# A nanobody against an Imm10 family immunity protein

A tryptophan sits on a β-strand of the target, an Imm10 family immunity protein from *Prosthecobacter* sp., with small side chains and acidic residues nearby. The binder facing it is a nanobody of 116 residues. Every structure and binding outcome here comes from prediction, and none has been measured.

Target sequence: MKSDFTVSCVSVDEIEDEKGIAVWLADADPVEVDYLTFQRALEPDEQSVRLGLNRVYAERNDQGFSGYGGIESVSLFRDHLEVHFNGKGSKFMGGLSTMKVSFELDAAAFQKLREGLAVCFDGLGKYHDGADF

Starting nanobody: QVQLQESGGGLVQAGGSLRLSCVASGRTDGINLNVWFRQAPGKERKFVAAILFQSPSYAESVKGRFTISRDNAKNTVHLQMNSLKPEDTAVYYCHSVDLRSREEYWGKGTQVTVSS

Predicted complex (target, then binder):
């Protein structure tokens, strides 16, 4: 699994249950599929909290490379995203401790990504917006 | 299972317009890359346009003339073809790739013929 890859498009979707959010970064290459998603339940019920579903879920290209609560930090820059995994996250990401996602997004798509990440990681102290610097 | 059905093909004079539609039926809850390909007689199938989420991309030969779009409520992808040329004559195929499952689906194609 590559630690560094390029994406061409992003999406921020609402997940109906528990007012969840899904942030998708993906390449639109019809021959080779590359994606990263961050997902979180924003208004979880008691059962969801007991199952840990109020933590950030991350998935890279396959449900076999996925899990909850594995993100140490995420830093957004205008042309890339830096992801650092904690020990648990590194295990479910096939041993990767870091990931760099490069992109050339127009202003509207970048703003969508920026806002989606801010909502997804709200209150966790793990998201750093470096785009203004 | 997902099934794709194209419509909107036909005969048109050069400079005219057509709008192709591709309707997906079956389970469509995946994250889909949707692609239009075309194949002229005796030629290889060629990429025309793709859309992932709401982000389109185009082959150079159709930029500025063709517009791909997606209506998620109707599970439909459209290809608006303007300023048509005789070299746009081909069978147009709808293609879908689920990013997560890696499953691929093809339509049966719709003929577009542009007369001079």

Residues are numbered sequentially along each chain, not by an antibody scheme. Each trial edits the best nanobody so far, called the incumbent, and is compared with it. CDR1, CDR2 and CDR3 are the nanobody's binding loops.

## The nonpolar contacts of the loops

Can changing leucine 52 to isoleucine let the nanobody out-bind the incumbent? No, it is predicted to fall short. Leu52, in CDR2, rests on the target's Cys9, Ala26 and Ala28, while the variant cannot be placed reliably. Isoleucine is just as greasy but branches next to the backbone, so the shape of the side chain probably matters on this patch.

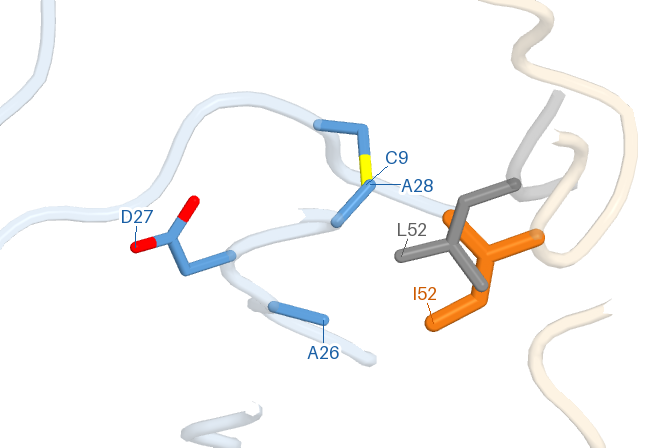
Leucine 52 to isoleucine beside the target's Cys9, Ala26 and Ala28, with the old side chain gray, the new one orange and target residues blue. Each close-up shows one of several predicted models, with close polar atoms joined by dashes; the text goes by what most predictions agree on, which may be fewer bonds.

What effect do phenylalanine 53 to arginine and leucine 99 to methionine have on affinity? The prediction shows no discernible effect. Phe53, in CDR2, lies across the target's Cys9, Val10, Ser11, Trp24 and Ala26. Arginine keeps only Trp24 from that set, but forms a salt bridge with the target's Asp13. In CDR3, methionine retains the leucine's contacts with the target's Val33 and Tyr35 and adds Trp24.

The nanobody also shifts. Its Leu52 leaves the target's Ala28 for Val10 and a backbone hydrogen bond to Ser11, and its Val35 reaches Ala28. Meanwhile its Ile31 and Leu33 lose the target's Trp24 and Pro30, respectively. Gains and losses appear to cancel, and neither edit is kept.

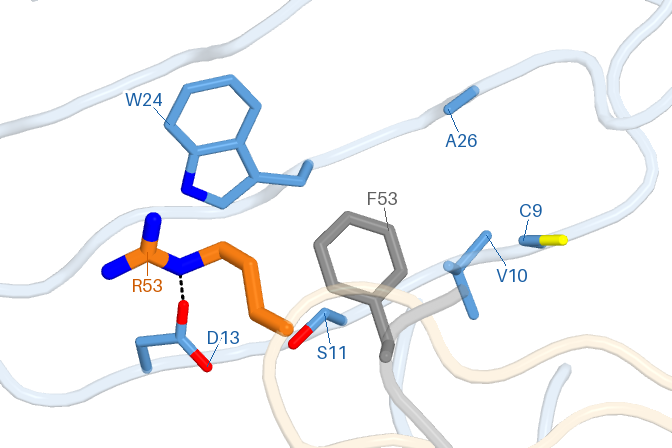
Phenylalanine 53 to arginine, with the target's Cys9, Ser11, Asp13 and Trp24.

If leucine 33 were changed to isoleucine and leucine 99 to phenylalanine, would binding suffer? Yes, it is predicted to suffer. Leu33, in CDR1, sits against the target's Ala28 and Pro30, and Leu99 against its Val33 and Tyr35. The variant has no dependable binding position. Both replacements are nonpolar, which suggests a problem of shape, though either could be responsible.

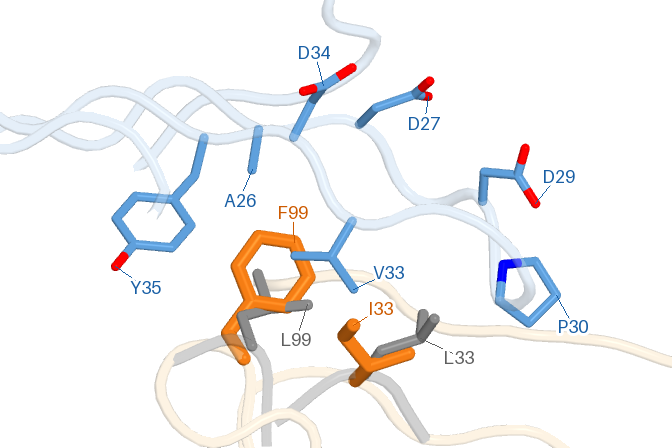
Leucine 33 to isoleucine and leucine 99 to phenylalanine, overlaid on the incumbent's pose near the target's Pro30, Val33 and Tyr35.

Is leucine 33 to aspartate expected to enhance or reduce affinity? It is expected to reduce it, and the arrangement of the complex becomes uncertain. The target's Ala28 and Pro30 offer hydrocarbon surface, which suits leucine but gives a carboxylate little in return for shedding water. The target's nearby Asp29 may also repel it.

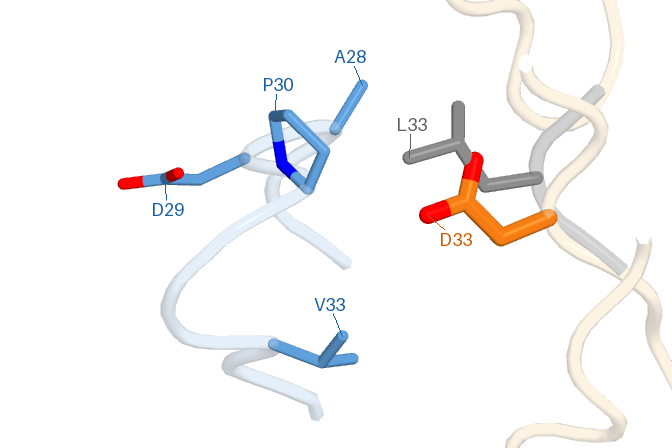
Leucine 33 to aspartate near the target's Ala28, Asp29 and Pro30.

After changing leucine 52 to aspartate, does binding go down? Yes, predicted binding drops, and no trustworthy pose emerges. A short, charged side chain replaces the one covering the target's Cys9, Ala26 and Ala28. The likely costs are lost nonpolar contact and a charge with no partner.

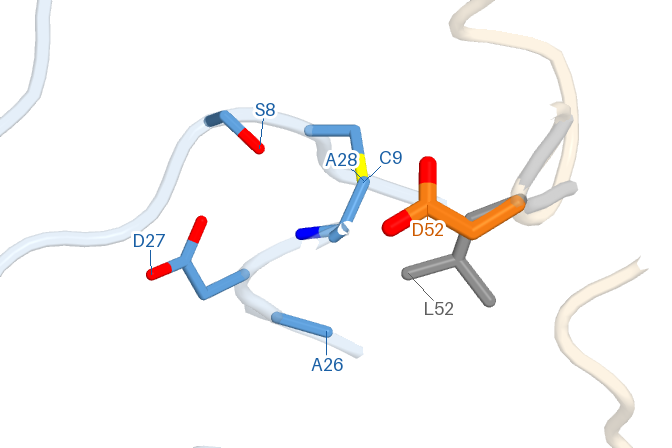
Leucine 52 to aspartate, overlaid on the incumbent's pose beside the target's Cys9, Ala26 and Ala28.

## The CDR2 serine and the CDR3 arginines

Can a variant with leucine 52 to valine and serine 55 to aspartate out-bind the incumbent? No, it falls short in the prediction, without settling into a clear position. Valine is shorter than leucine and branches early, so it may cover the target's alanines poorly. Aspartate brings a charge to where the nanobody's small, neutral Ser55 touches the target's Cys9. The two effects cannot be separated.

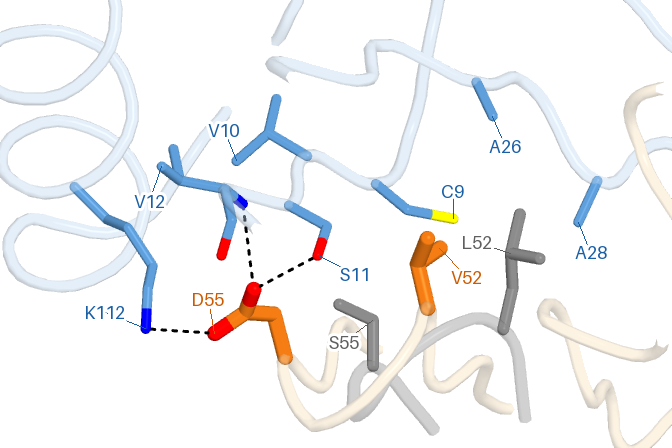
Leucine 52 to valine and serine 55 to aspartate, with the target's Cys9, Ser11, Ala26 and Ala28.

How do serine 55 to histidine and arginine 100 to serine affect affinity? Predicted affinity decreases, and the docking is unreliable. Arg100, in CDR3, forms a salt bridge with the target's Glu59 and leans on its Gln63. Serine has neither the charge nor the length for that role. Histidine also adds a ring near the target's Cys9, so either edit could account for the loss.

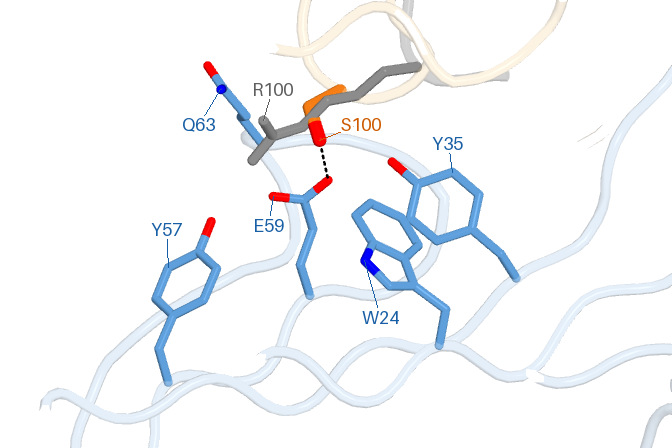
Arginine 100 to serine, with the target's Trp24, Glu59 and Gln63.

If serine 55 alone were changed to arginine, would binding suffer? Yes, the modelled binding suffers. Serine's contact with the target's Cys9 gives way to a complex too uncertain to read. A long, charged side chain may be hard to accommodate against this strand, although no contact shows the cause.

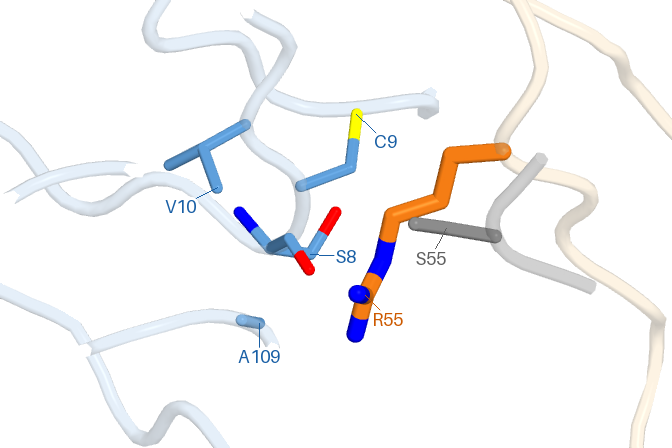
Serine 55 to arginine beside the target's Ser8, Cys9 and Val10.

Are serine 55 to aspartate and arginine 100 to glutamine expected to enhance or reduce affinity? Together they are expected to reduce it, and no convincing pose is found. Glutamine can form hydrogen bonds but cannot replace the salt bridge to the target's Glu59. Aspartate again adds charge near its Cys9. Both edits make the nanobody more negative, which may be unwelcome on an acidic surface.

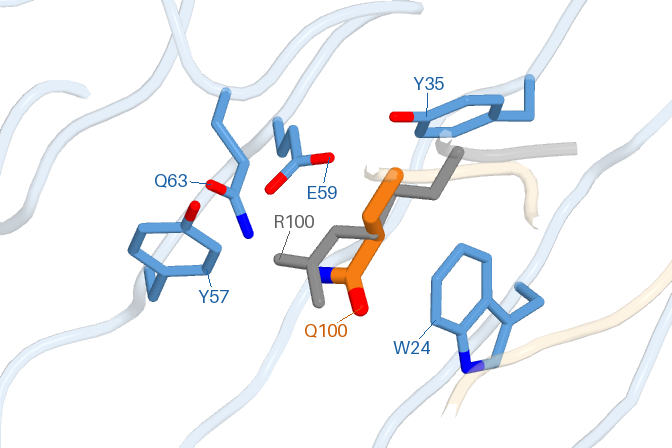
Arginine 100 to glutamine near the target's Tyr57, Glu59 and Gln63.

After changing arginine 100 to serine and arginine 102 to serine, does binding go down? Yes, it is computed to go down, with the nanobody's placement left in doubt. Arg102, also in CDR3, only grazes the target's Val33 and Asn61. That makes Arg100 and its bridge to the target's Glu59 the likelier loss, though this trial does not isolate it.

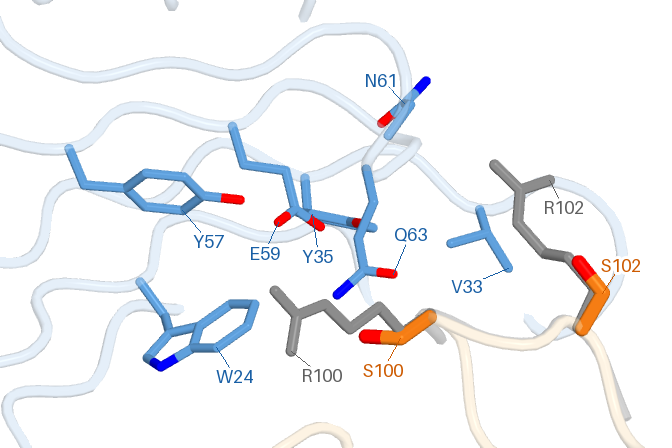
Arginine 100 to serine and arginine 102 to serine, overlaid on the incumbent's pose near the target's Val33, Glu59, Asn61 and Gln63.

## Around the target's Trp24 and Tyr35

Can isoleucine 31 to glutamate, with arginine 102 to tyrosine, produce a variant that out-binds the incumbent? No, it is predicted to bind less well, and its pose is unresolved. Ile31, in CDR1, lies against the target's Trp24, whose ring generally suits hydrocarbon better than a carboxylate. Tyrosine replaces a flexible cation with a rigid ring near the target's Val33 and Asn61. Either change may contribute.

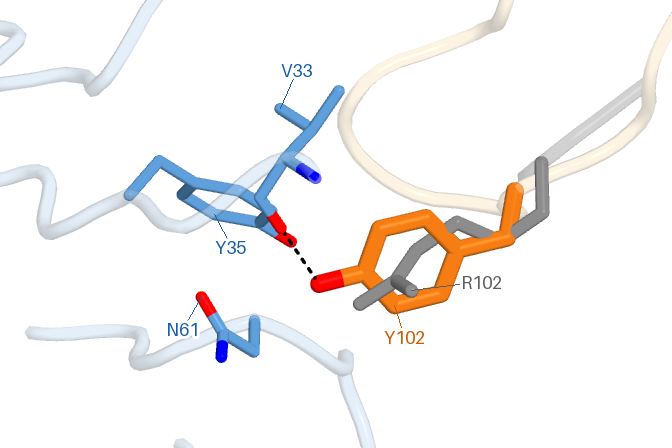
Arginine 102 to tyrosine beside the target's Val33, Tyr35 and Asn61.

What happens to affinity with leucine 33 to arginine and leucine 99 to arginine? It decreases in the prediction, which offers no reliable complex. The target has many acidic residues, but these leucines touch its Ala28, Pro30, Val33 and Tyr35. A favorable overall charge apparently cannot make up for putting charged groups on those largely nonpolar spots.

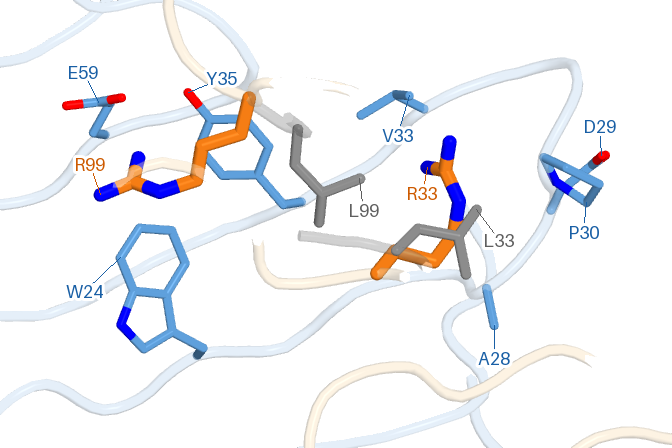
Leucine 33 to arginine and leucine 99 to arginine, overlaid on the incumbent's pose near the target's Ala28, Pro30, Val33 and Tyr35.

If arginine 100 were changed to lysine, would binding suffer? Yes, it is expected to suffer, and the pose becomes doubtful even though the charge is preserved. Arginine's flat guanidinium group reaches farther and offers more hydrogen bonds than lysine's amine. That geometry may be what lets it pair with the target's Glu59 while resting on Gln63.

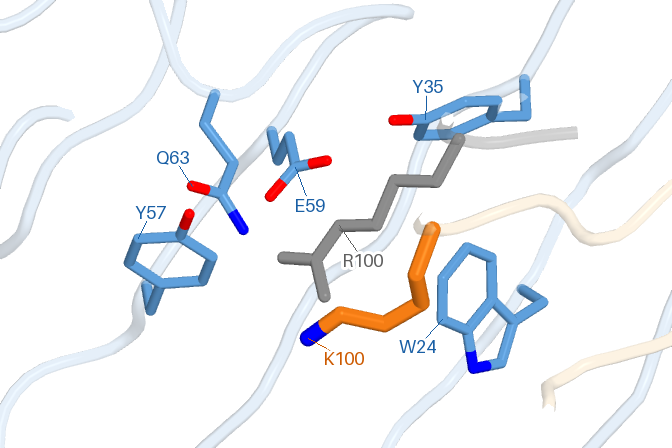
Arginine 100 to lysine, with the target's Trp24, Tyr35, Glu59 and Gln63.

## The target's Ser11 strand and Ala28 loop

Is phenylalanine 53 to isoleucine expected to enhance or reduce affinity? It is expected to enhance it greatly, and this variant becomes the incumbent. Isoleucine keeps the ring's contacts with the target's Ser11 and Trp24, gives up Cys9, Val10 and Ala26, and reaches Asp13. As the nanobody shifts, its Leu52 moves onto the target's Val10 and Ser11 and makes a backbone hydrogen bond to Ser11. The nanobody's Leu33, Leu52 and Ser55 lose the target's Pro30, Ala28 and Cys9, respectively.

Removing the ring may let CDR2 settle against the strand. The same backbone bond appears in the Arg53 and Met99 variant, however, which only ties, so that bond alone does not explain the large gain.

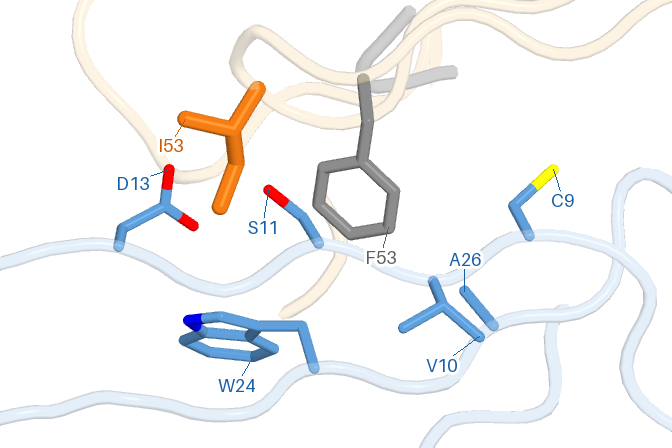
Phenylalanine 53 to isoleucine, with the target's Cys9, Ser11, Asp13, Trp24 and Ala26.

After changing leucine 33 to phenylalanine and histidine 95 to tyrosine, does binding go down? No, predicted binding goes up, and both edits pass into the new incumbent. In the shifted pose, Leu33 touches only the target's Ala28, whereas phenylalanine spreads over Cys9, Ala26, Asp27 and Ala28. Tyr95, in CDR3, meets the target's Pro30 just as histidine does. The broader cover points to the ring at position 33, which may fill space vacated by Phe53, but the edits are only tested together.

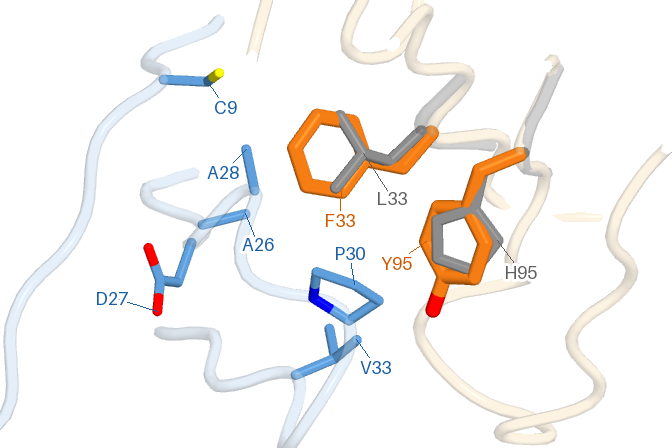
Leucine 33 to phenylalanine and histidine 95 to tyrosine, with the target's Cys9, Ala26, Asp27, Ala28 and Pro30.

Can a variant with serine 55 to threonine and tyrosine 95 to histidine out-bind the incumbent? Yes, it is predicted to, and both edits are kept. In the incumbent, Ser55 touches the target's Ser11 and hydrogen-bonds to both Ser11 and Lys112. Threonine preserves the interactions with Ser11 but loses the bond to Lys112. The restored His95 only brushes the target's Val33, where tyrosine rests on Pro30. These contacts do not explain the improvement. Threonine's methyl group might steady CDR2, but neither edit can be credited alone.

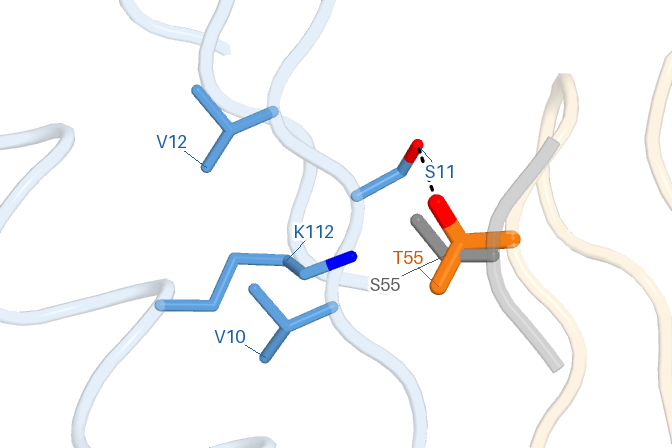
Serine 55 to threonine beside the target's Val10, Ser11 and Lys112.

## The whole interface

The best design overall carries leucine 33 to phenylalanine, phenylalanine 53 to isoleucine and serine 55 to threonine, with position 95 back at histidine. It is predicted to bind far better than the starting nanobody, with a confidently modelled interface.

Final nanobody: QVQLQESGGGLVQAGGSLRLSCVASGRTDGINFNVWFRQAPGKERKFVAAILIQTPSYAESVKGRFTISRDNAKNTVHLQMNSLKPEDTAVYYCHSVDLRSREEYWGKGTQVTVSS

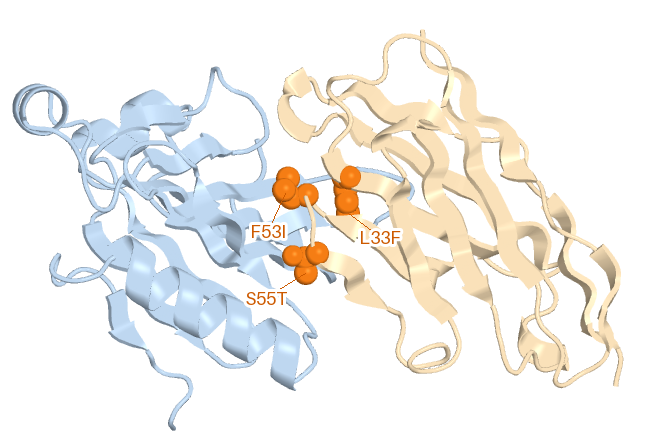
The final complex, with the target pale blue, the nanobody pale orange and the side chains that differ from the start as orange spheres.

The predictions favor nonpolar cover over the target's Cys9, Trp24, Ala26 and Ala28. Leucine suits nanobody position 52, where it also makes a backbone hydrogen bond to the target's Ser11. Isoleucine at 53 is the one edit shown to bring a large predicted gain by itself. Alongside it, the favored design has an aromatic ring at 33 and a small hydroxyl-bearing side chain at 55, bonded to the target's Ser11.

In CDR3, the predictions favor keeping a flexible nonpolar residue at 99, against the target's Trp24 and Tyr35, and arginine at 100, paired with its Glu59. The nanobody's framework adds to the interface: Phe37, Phe47 and Trp106 cover the target's Ala28 and Pro30 between them, and Lys63 forms a salt bridge with the target's Asp106.

Judging from trials on the starting design, the predictions disfavor charge at 33 or 52, early branching at 52, bulky or charged residues at 55, and replacing Arg100, even with lysine.